A single methionine lay amid the leucines, isoleucines and charged side chains of the binding site on the target, ATP synthase subunit delta from Eubacterium. The binder was a 69-residue minibinder that met this mostly helical surface with its first helix. All structures and binding outcomes were computed, not measured.

Target sequence: MAKSVEKVYGQALFDAAVEKSKVDDLYDGAISLKDILVKEKDLLTMLNNPRITEEEKNDIIDKVFADKLDGELIGLIKLMVKNNRQKNMIGVLDFFISKIKELKKIGIVKVISAEELSKENKDEIEQKILSTTEYVSLEVKYVVDKDILGGLIIRLGDRVVDSSLKTKLEKISRELSKIMLEMQ

Starting binder sequence: GDDDEDAAEDRRLFRRMIDLAAQLFAIKFELKLLGDGDPERRLRARERYGAIFEEYKAVVREIRRRAAQ

The two are predicted to dock like this:
Amino acid sequence: MAKSVEKVYGQALFDAAVEKSKVDDLYDGAISLKDILVKEKDLLTMLNNPRITEEEKNDIIDKVFADKLDGELIGLIKLMVKNNRQKNMIGVLDFFISKIKELKKIGIVKVISAEELSKENKDEIEQKILSTTEYVSLEVKYVVDKDILGGLIIRLGDRVVDSSLKTKLEKISRELSKIMLEMQ
Amino acid sequence: GDDDEDAAEDRRLFRRMIDLAAQLFAIKFELKLLGDGDPERRLRARERYGAIFEEYKAVVREIRRRAAQ
Repeated sequence: MAKSVEKVYGQALFDAAVEKSKVDDLYDGAISLKDILVKEKDLLTMLNNPRITEEEKNDIIDKVFADKLDGELIGLIKLMVKNNRQKNMIGVLDFFISKIKELKKIGIVKVISAEELSKENKDEIEQKILSTTEYVSLEVKYVVDKDILGGLIIRLGDRVVDSSLKTKLEKISRELSKIMLEMQ
Repeated sequence: GDDDEDAAEDRRLFRRMIDLAAQLFAIKFELKLLGDGDPERRLRARERYGAIFEEYKAVVREIRRRAAQ
């Protein structure tokens, strides 16, 4: 088993967040940092430029992020840039964010429906999930996919509940095909 | 000599370009953190961005002009 760069750096940041009691601050900072790196891809490209010295890269990082990010995140950015791990930075932040969500018992849910759900239906689904799981809060993505024909598909972590009409019809179709083969 | 002065000027322009780019990214991050709040501060940040972007473009044009010589 090889440790990924994301696990090594992300776990180190997680351990620092817990040890220094900065979980919420580093969580919010990591989300903000990820968002800007995704939106402004040229920043990581600039930090990967071999014509820019390590000292100059550190100055850029400070100019962009000082007074806006906690020192632990600034230190992580500088360390990853020093080690030429710029391409892994978003993955490291994703690993860290995921670890914090596990710590906070935040359930990550995807709900797929054939038609847009009402606010009342969304509330009922979310309350049902909270009442039947260990999660204390949810982050829910609602997706409309008319190809399921009806019903719901709920993805919660590794678990999937599929009550879609598409799946029910596919099941009926297989049963009919089996019956027809047996009659021959 | 002249080669040394040209190399020094190219390094100066490159460093200036990088500094201006960093300032532009800093403003983008400031705006991200402000979100929809504080409209006066957001307006001033956009005005600063515009001014810096014009200087950035001028420096890039000069770098390109010197490279074409």

Each candidate was made from, and compared with, the best design so far, termed the baseline. All mutations were in the binder, and target residues are identified as such.

Against the target, the F14Y/F29I form was predicted to perform far worse than the baseline. Both positions lay on the first helix, where F14 had packed against target R51 and I52, and F29 against target S32, I36, F65, K68 and L69. No reliable complex was obtained. Either the added hydroxyl at 14 or the lost ring at 29 could have been responsible.

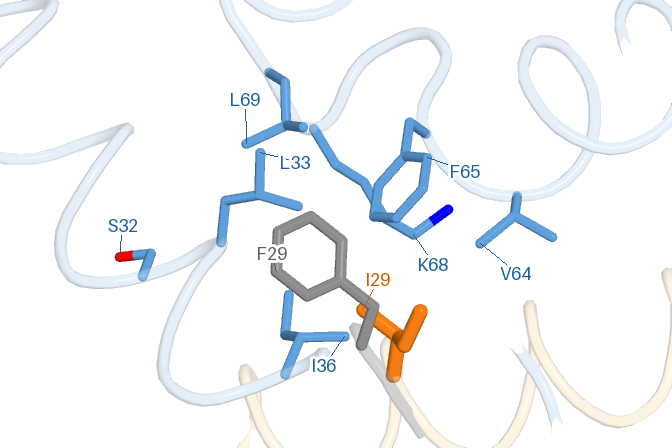
F29I near target I36, F65, K68 and L69, with the old side chain in gray, the new one in orange and target residues in blue. Each close-up shows one of several predicted models, with close polar atoms joined by dashes; some don't hold up in repeat predictions, and the text doesn't count them.

According to the prediction, the F25T/A26V variant bound far less well than the baseline. In mid-helix, F25 had spanned target E40, D42, L43, M46 and V64, while A26 rested on target V64. The binder could no longer be placed with confidence. Threonine may have covered too little surface, or valine crowded a close approach, and both β-branched residues suit helices poorly.

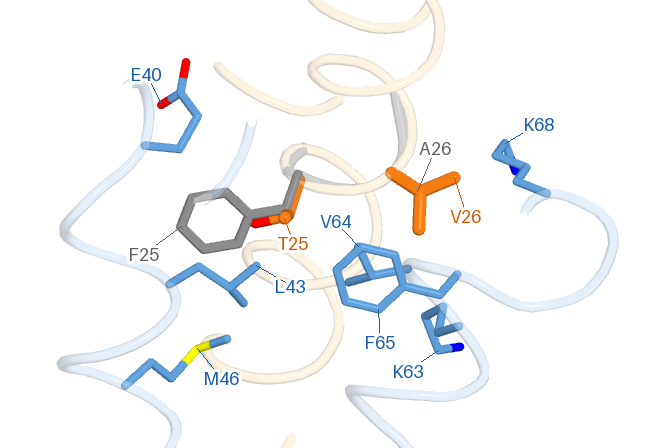
F25T and A26V laid onto the earlier pose, with target L43, M46 and V64.

For E55Q, the computed call was a gain in binding, and this candidate became the baseline. Position 55, on the second helix, made no consistent target contact before or after. The mutation removed a negative charge, but the contacts did not explain the gain.

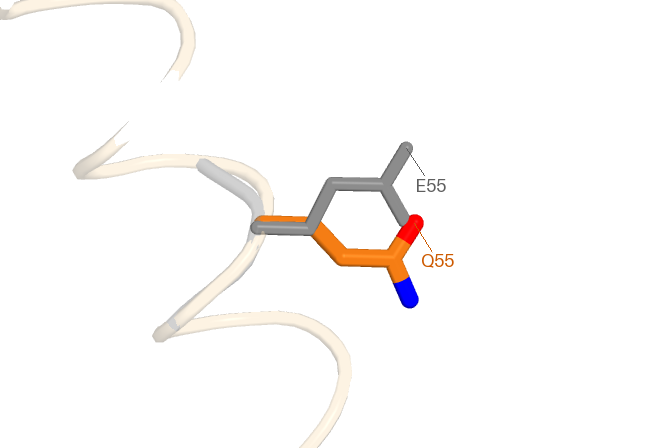
E55Q, with no target residue close enough to be drawn.

The predicted affinity of I18A/A26K declined sharply from the baseline. I18, on the first helix, had lain against target I52 and I60, and A26 against target V64. No dependable pose emerged. Alanine could have left a hydrophobic gap, and lysine brought bulk and charge beside a valine, but their effects were not separated.

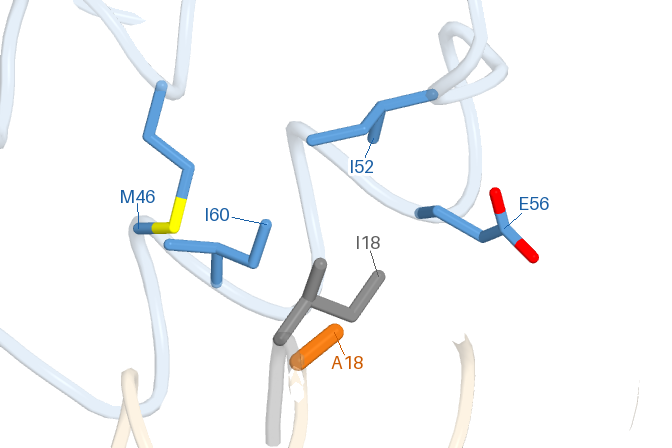
I18A laid onto the earlier pose, with target M46, I52 and I60.

K28M fell in the severely compromised class of predicted affinity. K28, on the first helix, had both packed against target E40 and formed a salt bridge with it. Methionine has similar reach but no charge, so the lack of a credible complex suggested that the ion pair mattered.

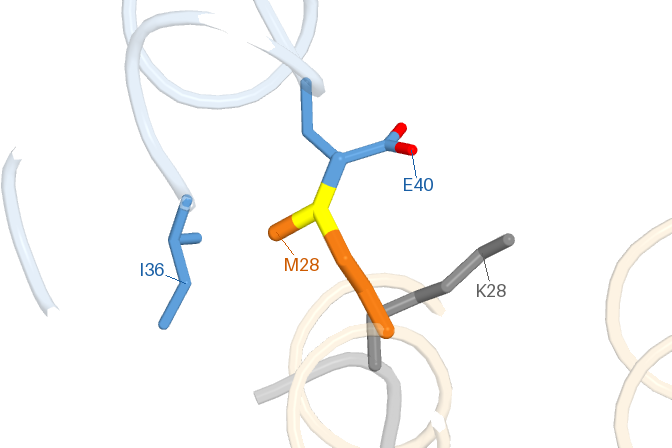
K28M beside target I36 and E40.

The E30L/L33M form was modelled as performing far worse than the baseline. Late in the first helix, E30 had grazed target K68 and binder L33 had packed against it. The binding mode became uncertain, whether through loss of an acid near that lysine, the more flexible side chain at 33, or both.

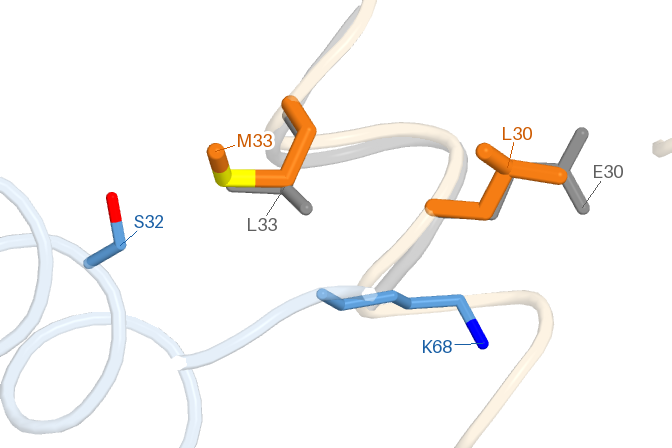
E30L and L33M laid onto the earlier pose, with target S32 and K68.

The prediction had the L33Y variant binding much more weakly than the baseline. The leucine that had met target K68 gave way to a larger ring with a polar tip, and no trustworthy pose resulted. Tyrosine perhaps fitted the space beside the lysine poorly.

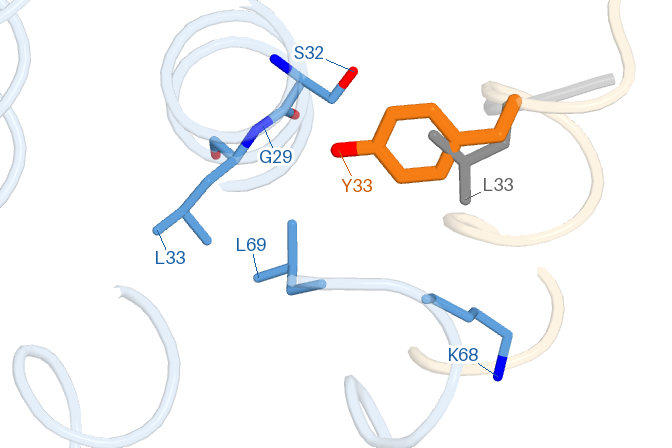
L33Y laid onto the earlier pose, with target S32, K68 and L69.

With L33P, predicted binding was steeply down, and the complex was poorly defined. Proline lacks leucine's reach toward target K68 and cannot donate a helical backbone hydrogen bond. Together with the tyrosine result, this suggested a need for a helix-compatible side chain of leucine's shape.

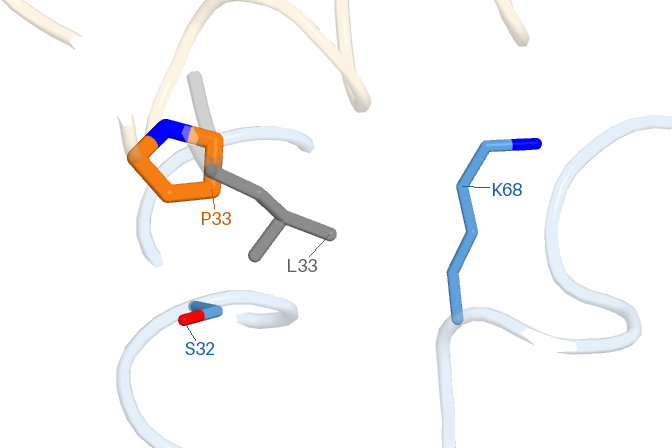
L33P laid onto the earlier pose, with target S32 and K68.

Computed affinity for I18L/P39A improved on the baseline, and both mutations were carried forward. L18 kept the contacts with target I52 and I60 and also reached target M46, which I18 had touched in the starting design but not after E55Q. Position 39, on the second helix, had no persistent target contact as either residue. Leucine may have fitted the hydrophobic patch better, or alanine steadied the helix; neither was tested alone.

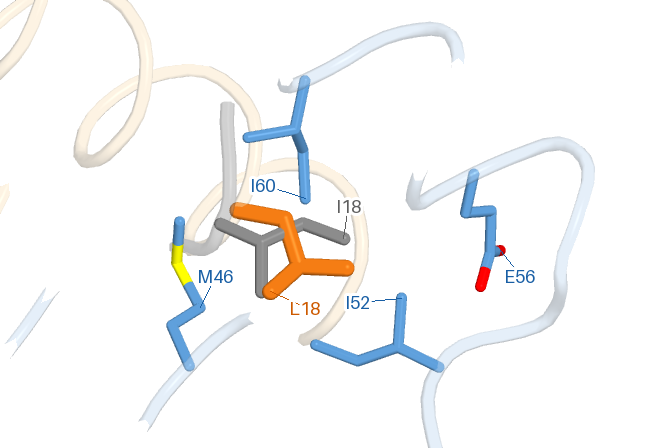
I18L among target M46, I52 and I60.

D19E was classed as heavily compromised in predicted affinity. D19, on the first helix, had formed a salt bridge with target K63, whereas E19 only brushed that residue. Because the charge was conserved, the extra methylene probably put the carboxylate out of position.

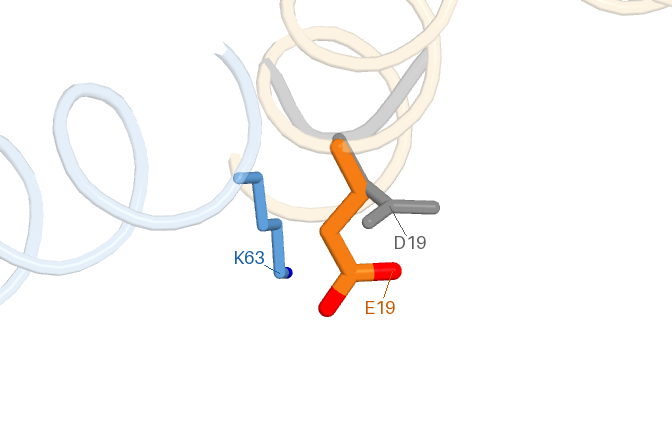
D19E beside target K63.

Against the target, the K32I form was predicted to outperform the baseline, which it replaced. K32, late in the first helix, had packed against target D35 and formed a salt bridge with it. I32 gave up the bridge but lay against target S32, D35 and I36. The wider packing, notably on hydrophobic I36, apparently outweighed the ion pair.

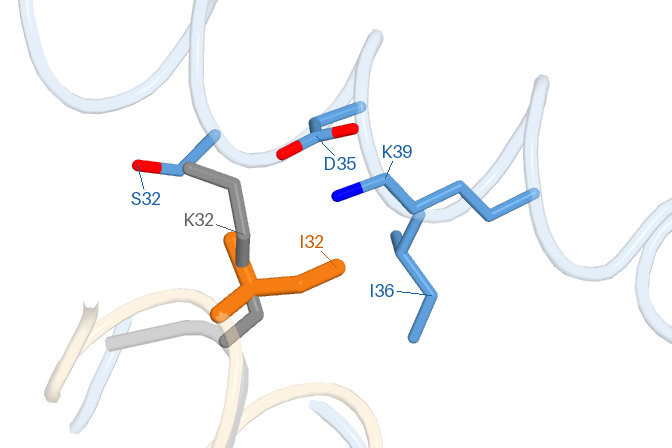
K32I with target S32, D35, I36 and K39.

According to the prediction, the F29Q variant bound far worse than the baseline. F29 had sat among target I36, F65 and L69, flanked by target S32 and K68, and glutamine yielded no convincing complex. A flexible, polar amide was probably a poor substitute in this largely hydrophobic pocket.

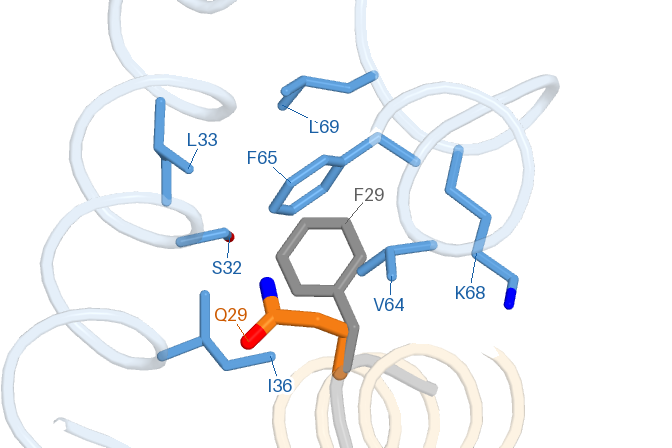
F29Q laid onto the earlier pose, with target I36, F65, K68 and L69.

The computed call for F29H was a large drop in binding. Histidine kept a flat ring in place of the one that had met target I36, F65 and L69, yet the pose was unresolved. Its smaller size and greater polarity suggested that the pocket needed a large hydrophobic ring, a reading also compatible with the glutamine and isoleucine candidates.

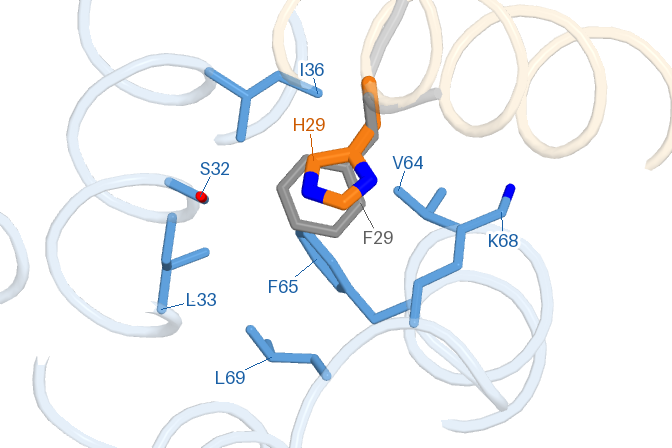
F29H laid onto the earlier pose, with target I36, F65, K68 and L69.

E30L alone showed a decline from the baseline in predicted affinity. Glutamate and leucine both made only marginal contact with target K68, so the contacts offered little explanation. The acid may have supplied a longer-range attraction to the lysine.

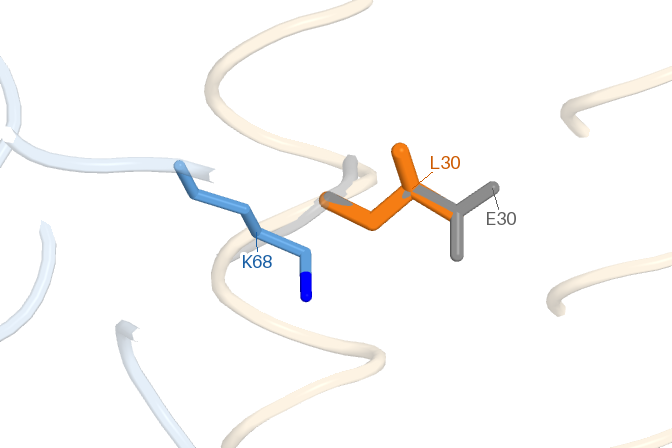
E30L beside target K68.

The predicted affinity class for E30M was strongly compromised. M30 likewise only skimmed target K68, but binder A26 lost contact with target V64, and binder I32 with target S32. Both replacements at 30 removed a negative charge, and methionine seemed also to disturb the seating of the helix.

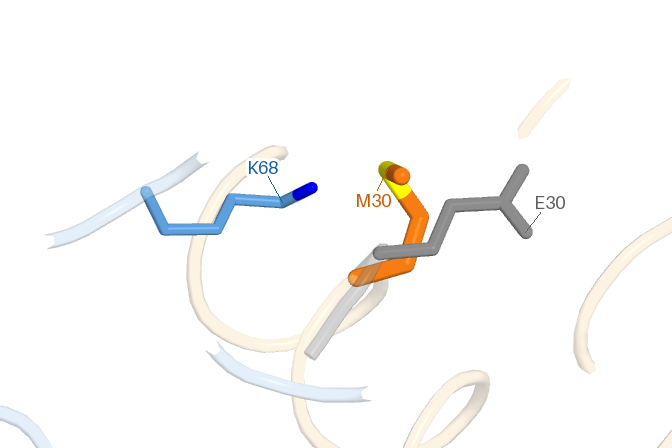
E30M and target K68, with the old binder laid onto the new pose.

The F14L form was expected to perform worse against the target than the baseline. F14 had packed against the target loop residues R51 and I52, whereas L14 lost I52 and scarcely reached R51. The broad phenyl ring presumably covered this loop better.

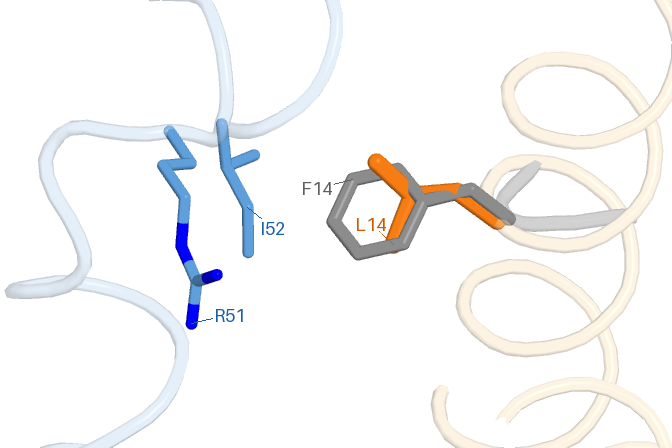
F14L beside target R51 and I52.

In the prediction, the K28F variant bound far more weakly than the baseline and had no well-supported pose. Phenylalanine, like methionine, could not replace the salt bridge from K28 to target E40, again pointing to a need for positive charge.

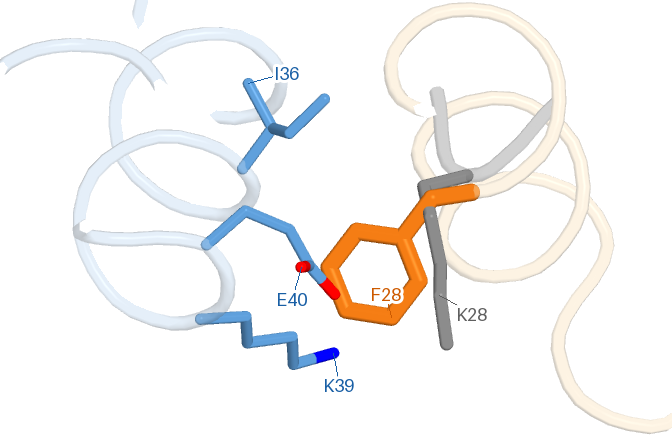
K28F laid onto the earlier pose, with target I36, K39 and E40.

The best design overall carried I18L, K32I, P39A and E55Q. It was predicted to bind far better than the starting design, with a confidently modelled interface. Its unmutated R11 hydrogen-bonded to the backbone of target R51 and formed a salt bridge with target E56, against which binder R15 also packed.

Final binder sequence: GDDDEDAAEDRRLFRRMLDLAAQLFAIKFELILLGDGDAERRLRARERYGAIFEQYKAVVREIRRRAAQ

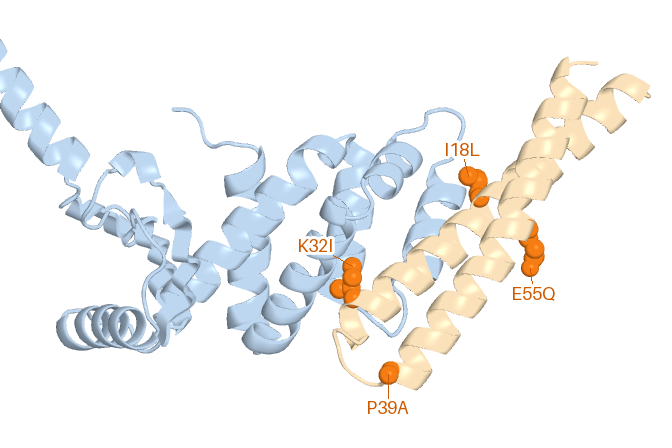
The whole final complex, with the target in pale blue, the binder in pale orange and side chains that differ from the start as orange spheres.

The predictions favored a helix presenting a hydrophobic stripe to this target: F14 on the target R51–I52 loop, L18 on target M46, I52 and I60, F25 on target L43, M46 and V64, and F29 among target I36, F65 and L69. Isoleucine was preferred to lysine at 32, and leucine was best retained at 33. The small A22 and A26 lay close against the target, although 22 was never varied, and 18, 25 and 26 were changed only in paired mutations.

Beside the stripe, the predictions favored aspartate at 19 for target K63, lysine at 28 for target E40, and glutamate at 30 near target K68. They disfavored smaller or more polar residues at 29, leucine at 14, a longer acid at 19, hydrophobic replacements at 28 or 30, and tyrosine or proline at 33.